Biochemist: The target is a glutathione transferase from Phlebobranchia.

Target sequence: MPVYKLYYFPIKGRGEVIRLIFACAGVEFEDIRIPFEDWPSRKHEMPFGQIPILEVDGKKMSQSSAICRYLAREFNLYGKDNFAGYKSDEFGDAMYDVMLKLPWTEKDEKKKEELTKIAVNETIPPMLLPFEEYLQGDYWAGELTIGDITFASCADHLLSLRPDIFDATPKLKALKERVFSIPNIAKYVATRPKTSM

Starting minibinder: SEAEREEPVVFDPAFRASLIAALKAVAGFMGDEGLGISSDDIDDEEVLAEAEAKYGGRTLRQVVNRAVYRFVFGIELSEAEDKLV

Co-folded model of the target and the binder:
Amino acid sequence: MPVYKLYYFPIKGRGEVIRLIFACAGVEFEDIRIPFEDWPSRKHEMPFGQIPILEVDGKKMSQSSAICRYLAREFNLYGKDNFAGYKSDEFGDAMYDVMLKLPWTEKDEKKKEELTKIAVNETIPPMLLPFEEYLQGDYWAGELTIGDITFASCADHLLSLRPDIFDATPKLKALKERVFSIPNIAKYVATRPKTSM
Amino acid sequence: SEAEREEPVVFDPAFRASLIAALKAVAGFMGDEGLGISSDDIDDEEVLAEAEAKYGGRTLRQVVNRAVYRFVFGIELSEAEDKLV
């Protein structure tokens, strides 16, 4: 059995999707949350000077989306054929496009709060409507994939900003709840560190 | 170190340099992802002055964590949120 170590910051972010994939599969891993004060020295140990990094039996693997697809193939979370894998990536990639409407790069706290309210009340909700229309059945690709887990993690963040953001998209709301109700995910979420990010 | 995690941090030159290094390293990472500000947008003296004024009296971990959230993520943590990190 491989020894898995995940290196990330003590935040949810893109590292959280990887943690949720491990939880979903019921596969043990060492969840290494590098304190921000340690990052300048630890950065030099990482490929490309970036995290998340997944270490598999000592081999360091970079790029969060590539890591997610690697684990999806290992844990059967990428669908039964090539098209299902495409659907999974489509969902995750499209949801990250939605998340880019948040004002991540704004440094002025008051302006960032104002722009965030505009994003979650005006910009993002119309973007969710096509997803609601196109979602068929329980999961985006017809079976549980990393695309659904990525969506659920993004949705969790959006809900923290506006609790009723999915009220007009009840299928998406139900999908997030379905993923977070998977027993191993529910157990992880109940005990994970609580962070704003 | 264990002692640094339990004691209020002193804003001496070594800590000030380490705080800026941490902020710039995190900002460099987050800016490349489009998920935070660029390290070039950090004004060392402004950041250090605000961090000491707002977060003085806290442990090293708490100051760095609050500063990263404030100056890289643009989020002012509450006391409850700080404890969850």

Structural biologist: Every structure and verdict here comes from prediction rather than measurement.

Biochemist: What does the binder mutation N65T do?

Structural biologist: It is predicted to be advantageous. In helix 4, both asparagine and threonine only graze the target's F36, and binder A21 loses contact with target P40, so the contacts don't explain the gain. This variant becomes the template, the best design so far, on which new mutations are made.

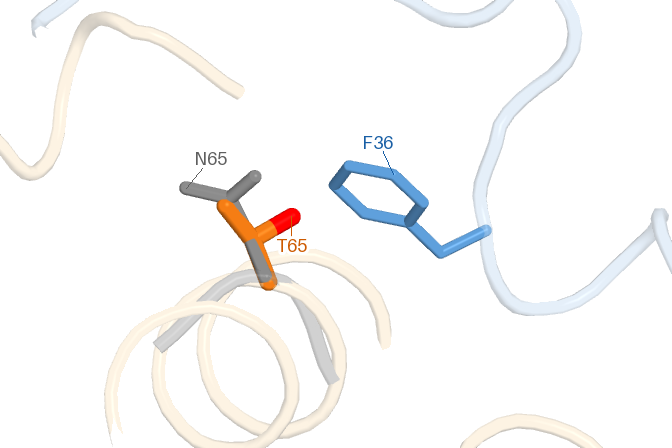
N65T beside target F36, with the old side chain gray, the new one orange and the target blue. In every panel, a dashed line is a polar contact in that particular model; only those that persist from model to model count as bonds in the text.

Biochemist: And E81D, in helix 5?

Structural biologist: Predicted affinity holds steady. Glutamate hydrogen-bonds to the target's S196, while the shorter aspartate finds no lasting partner, which suggests that bond contributes little. The template keeps E81.

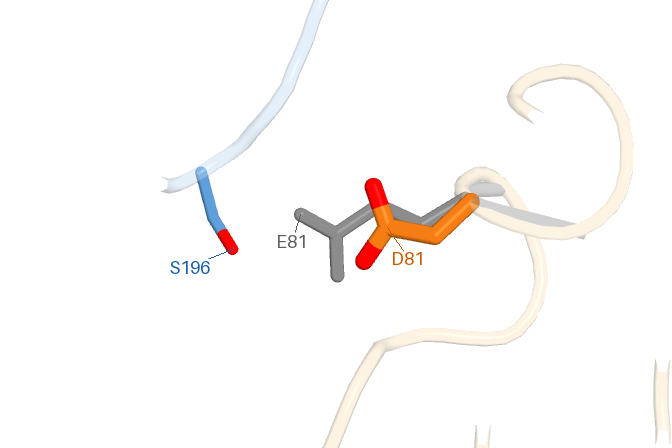
E81D beside target S196.

Biochemist: What about V64W together with F71R?

Structural biologist: The pair is predicted to be severely damaging. In helix 4, V64 rests against the target's F36 and E37, and F71 brushes its K107. The variant has no reliably modelled placement on the target. Tryptophan may be too bulky for valine's space, but the two effects can't be separated. Neither mutation is kept.

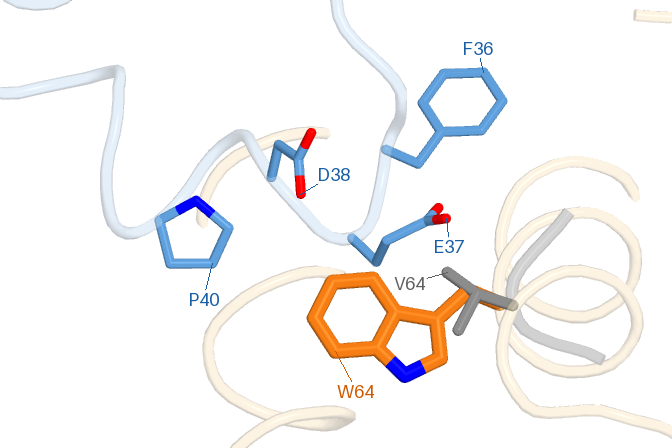
V64W with target F36, E37, D38 and P40.

Biochemist: How does A25F fare in helix 2?

Structural biologist: Computed binding goes down sharply. Alanine lies against the target's W39 and P40, with a backbone hydrogen bond to W39. Phenylalanine touches both and reaches target K43, but that bond disappears, as does binder F29's contact with target I51. The ring probably prevents the helix from seating closely, and A25 stays.

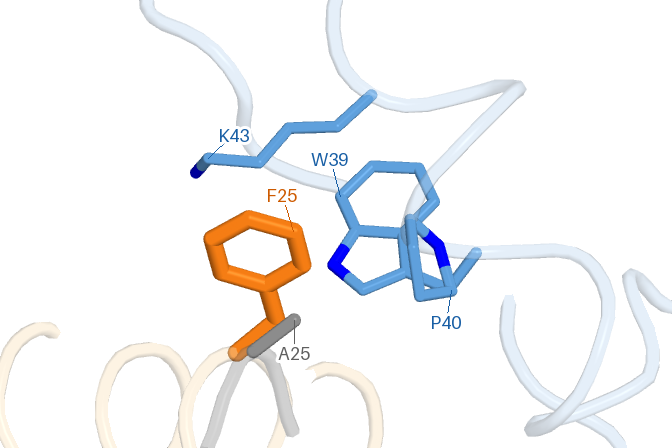
A25F with target W39, P40 and K43.

Biochemist: And A25K combined with D32A?

Structural biologist: Predicted affinity falls steeply. Lysine retains contact with the target's P40 but loses W39, hydrogen bond included. Farther along helix 2, alanine gives up aspartate's packing and hydrogen bond with target Q50. Either loss could matter, and both mutations are dropped.

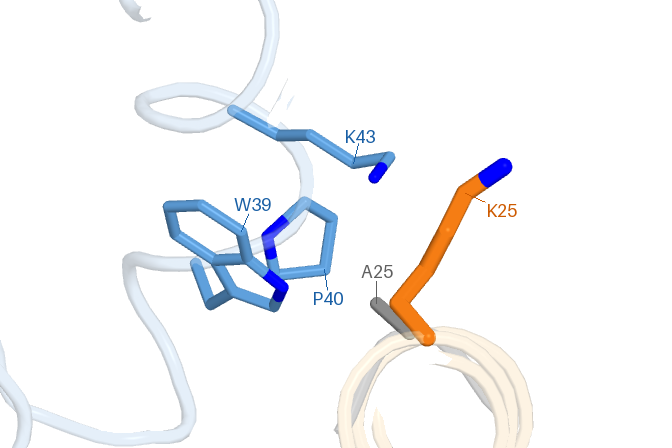
A25K with target W39, P40 and K43.

Biochemist: What happens with L35Q?

Structural biologist: It is predicted to be tolerated. This loop leucine leans on the target's W104, whereas glutamine only skims its T105. The hydrophobic contact seems dispensable, but with no gain, the template is unchanged.

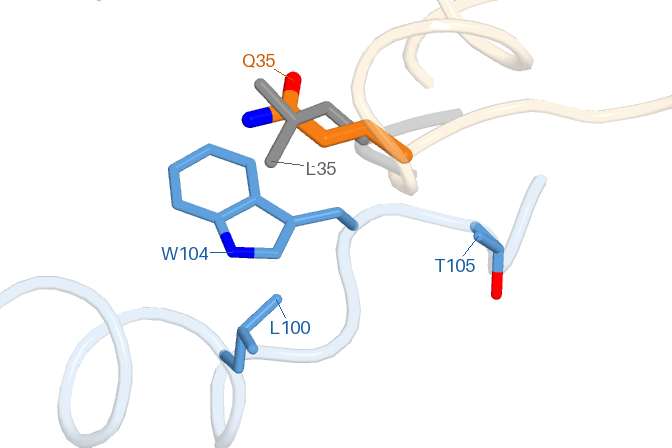
L35Q with target L100, W104 and T105.

Biochemist: How about R70E with L84W?

Structural biologist: That variant is computed to be strongly unfavorable. In helix 4, arginine lightly contacts target K107, while glutamate sits against target E109, where the negative charges probably repel. In helix 5, leucine touches target K194 and T195, and tryptophan keeps only K194. Either mutation could be responsible, and neither carries forward.

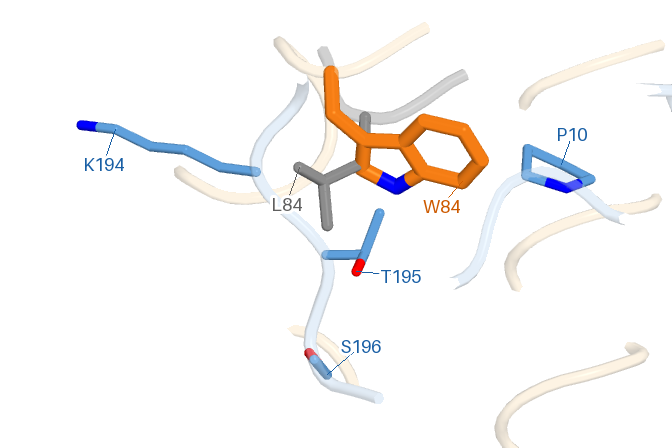
L84W with target P10, K194, T195 and S196.

Biochemist: What comes of S39A plus F73Y?

Structural biologist: Computed binding goes far down, so the template stands. Loop position 39 has no stable target contact either way. In helix 4, F73 nestles among the target's I11, F36 and M197. Tyrosine keeps M197 and the backbone hydrogen bond to target K112, but loses I11 and F36. Its hydroxyl may suit that nonpolar patch poorly, though an effect of S39A can't be excluded.

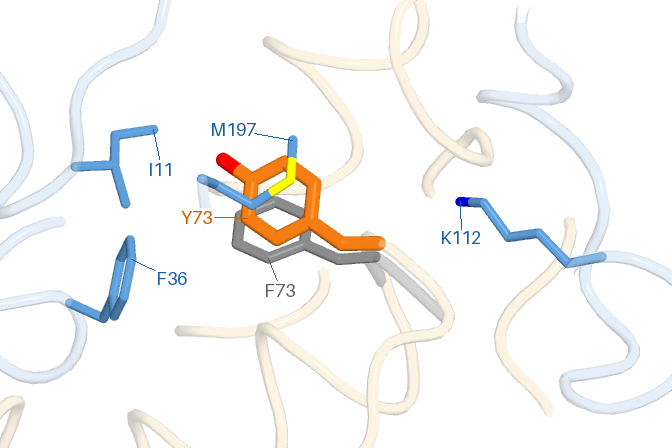
F73Y with target I11, F36, K112 and M197.

Biochemist: What does F29N do in helix 2?

Structural biologist: Predicted affinity rises. Phenylalanine contacts the target's Y8, F9 and I51. Asparagine exchanges Y8 for Q50 and adds a hydrogen bond to the I51 backbone. Binder A21, M30 and E33 also gain contacts with target P40, I11 and R14, respectively. The smaller amide may satisfy a polar backbone group while letting the helix settle. N29 joins T65 in the template.

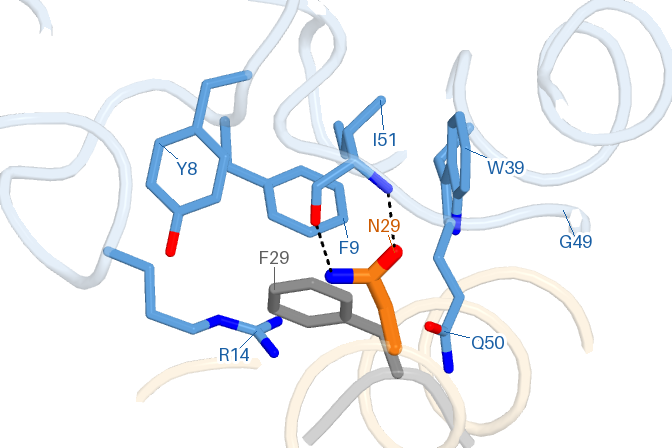
F29N with target Y8, F9, Q50, I51 and nearby residues.

Biochemist: And E76Q, in the loop after helix 4?

Structural biologist: Computed binding is about the same. Glutamate has a backbone hydrogen bond to the target's E109 but also puts like charges close together. Glutamine removes both features and hardly meets E109, so the effects may cancel. It isn't adopted.

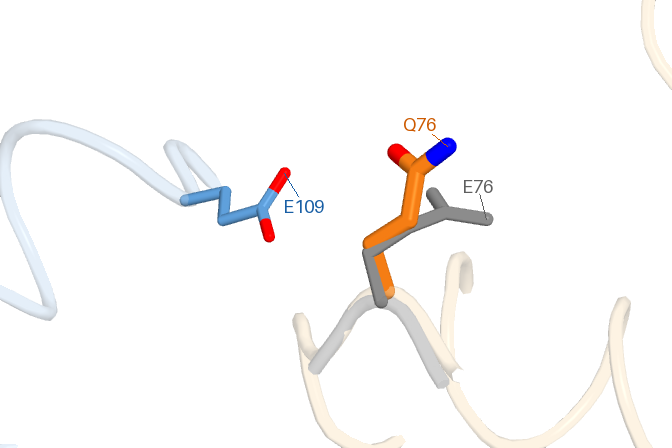
E76Q beside target E109.

Biochemist: What about G36L?

Structural biologist: It is predicted to be highly damaging. This loop glycine just grazes the target's W104 and T105. Leucine makes no persistent contact, and the binder shifts, losing its A21 and M30 contacts and the salt bridge from its E33 to target R14. The loop may need glycine's small size or backbone freedom, and G36 stays.

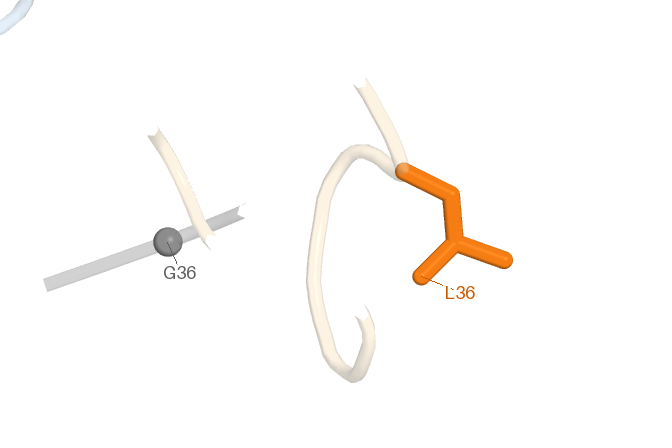
G36L, with the old binder overlaid on the new pose and no target residue near enough to draw.

Biochemist: How does T65S compare?

Structural biologist: It is computed to be neutral. In this template, threonine rests against the target's F36, which serine scarcely reaches, and binder M30 loses target I11. Threonine's methyl group seems to matter little, though T65 remains.

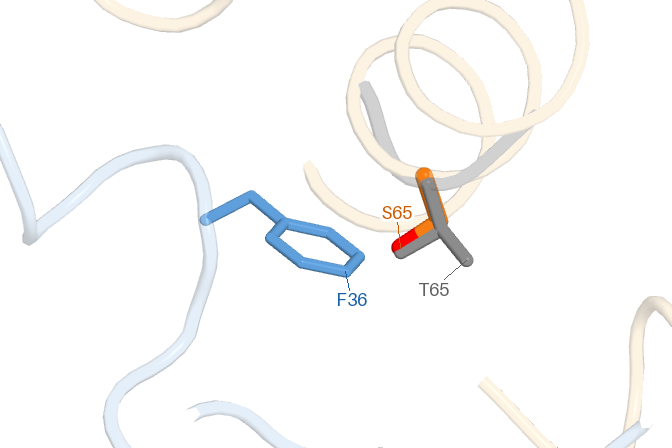
T65S beside target F36.

Biochemist: What does E81D do on the current template?

Structural biologist: Again it is predicted to be tolerated. Shortening the side chain removes the hydrogen bond to target S196 as before, supporting the idea that it is optional. The template doesn't change.

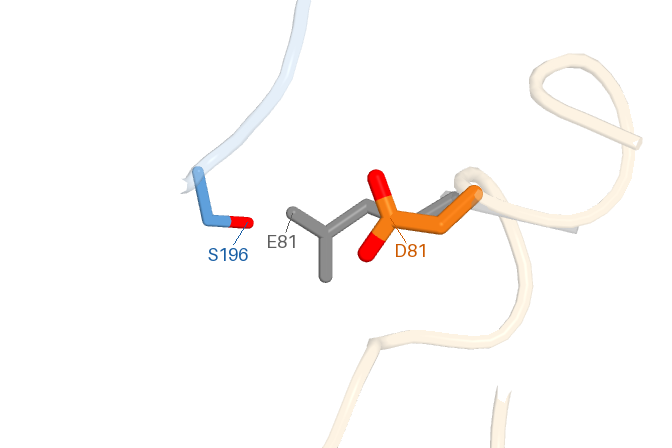
E81D with target S196.

Biochemist: And A25S?

Structural biologist: Predicted affinity hardly moves. Serine loses alanine's packing against the target's W39 but preserves the backbone hydrogen bond to it and the contact with P40. Phenylalanine and lysine both lack that bond, so small size appears to be what counts here. The template keeps alanine.

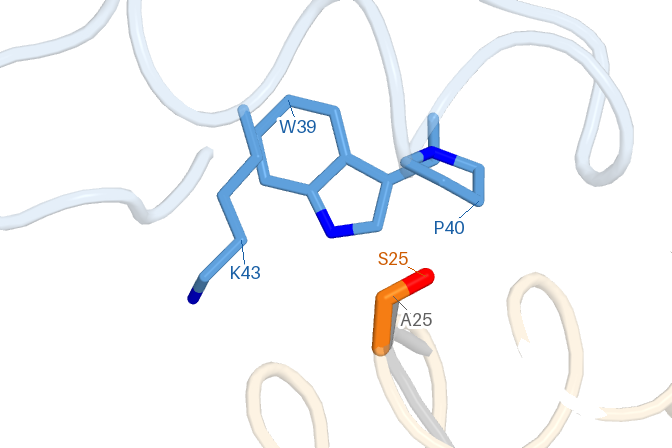
A25S with target W39, P40 and K43.

Biochemist: What happens with M30S in helix 2?

Structural biologist: Computed binding stays level. Methionine lies against the target's F9 and I11, while serine only brushes F9. Binder E33 trades its salt bridge with target R14 for a hydrogen bond to target Y8, and binder D32 gains contact with target Q50. These adjustments may offset the lost packing. M30 is retained.

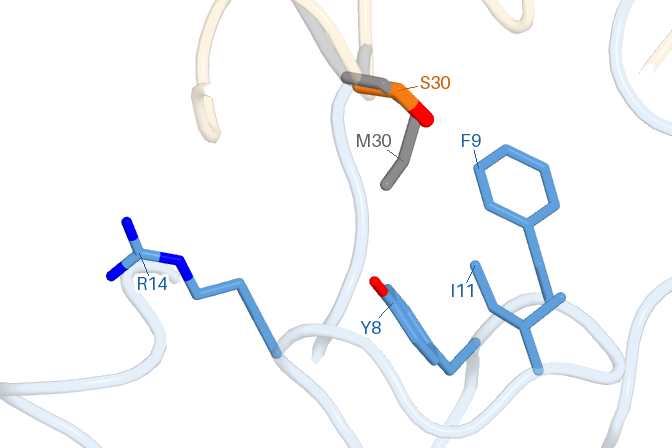
M30S with target Y8, F9, I11 and R14.

Biochemist: How about I75L?

Structural biologist: The swap is predicted to be tolerated. Both hydrophobic side chains reach from this loop to the target's M197, and leucine also touches its K112. The extra contact brings no clear benefit, so I75 stays.

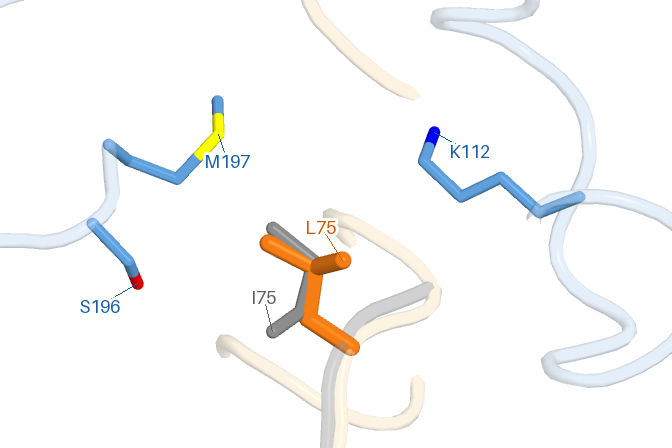
I75L with target K112, S196 and M197.

Biochemist: And A21F with A22I?

Structural biologist: Together they are computed to be neutral. Both helix 2 alanines touch the target's P40, as do their replacements, and isoleucine extends to target F36 and E37. However, binder A25, L60 and T65 lose packing against target W39, E37 and F36, respectively. The added bulk seems merely to redistribute contacts, and the pair isn't kept.

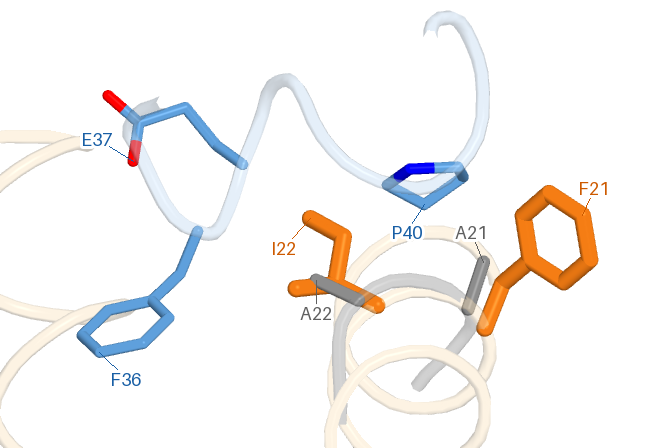
A21F and A22I with target F36, E37 and P40.

Biochemist: What about G28D with E76G?

Structural biologist: This variant is computed to be favorable, and it becomes the template. In helix 2, G28 skims the target's Q50, while aspartate has no consistent partner. Glycine at 76 loses the backbone hydrogen bond to target E109 and the like-charge pairing with it. Elsewhere, binder D32 gains contact with target Q50, and binder E33 swaps its salt bridge to target R14 for a hydrogen bond to target Y8. Less repulsion may help, but E76Q also removes the charge without a gain, so neither mutation can take the credit alone.

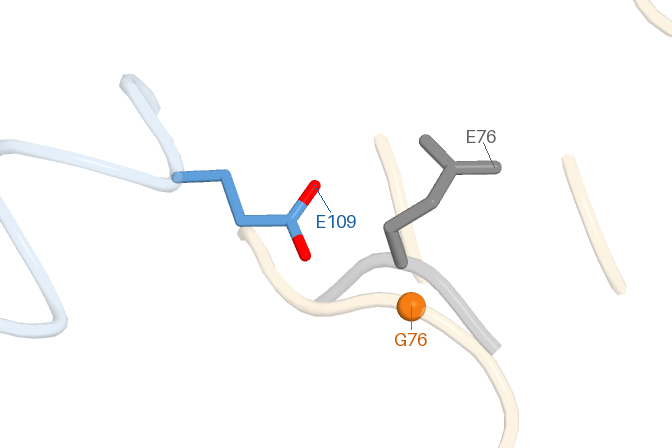
E76G beside target E109.

Biochemist: Which design is best overall?

Structural biologist: That last template, carrying G28D, F29N, N65T and E76G. It is predicted to be far more favorable than the start, with a confidently modelled interface.

Final sequence: SEAEREEPVVFDPAFRASLIAALKAVADNMGDEGLGISSDDIDDEEVLAEAEAKYGGRTLRQVVTRAVYRFVFGIGLSEAEDKLV

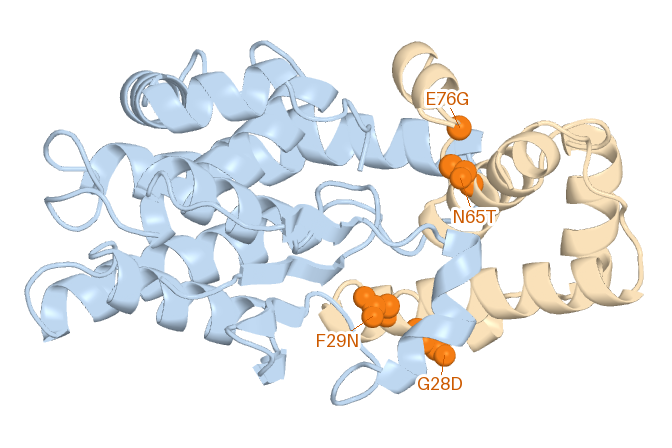
The final complex, with the target pale blue, the binder pale orange and side chains that differ from the start as orange spheres.

Biochemist: So what does this target want from a binder?

Structural biologist: The predictions favor an interface carried by helices 2 and 4. On helix 2, that means a small residue at 25 against the target's W39 and P40, and asparagine at 29 bonding to the backbone of its I51. On helix 4, they favor keeping valine at 64 against target F36 and E37, and phenylalanine at 73 among target I11, F36 and M197, though that evidence comes from paired mutations. Binder V26 and V68 also cover target F36, and binder R61 forms a salt bridge with target E37, but no variant tests them.

Binder positions 21, 22, 30, 35, 75 and 81 accept the substitutions tried, and 65 does about equally well with threonine or serine. Glycine is favored at 36, and at 76 in combination with D28. The models argue against bulk at 25 or 36 and, less certainly, against tryptophan at 64, tyrosine at 73 and a negative charge at 70 beside the target's E109.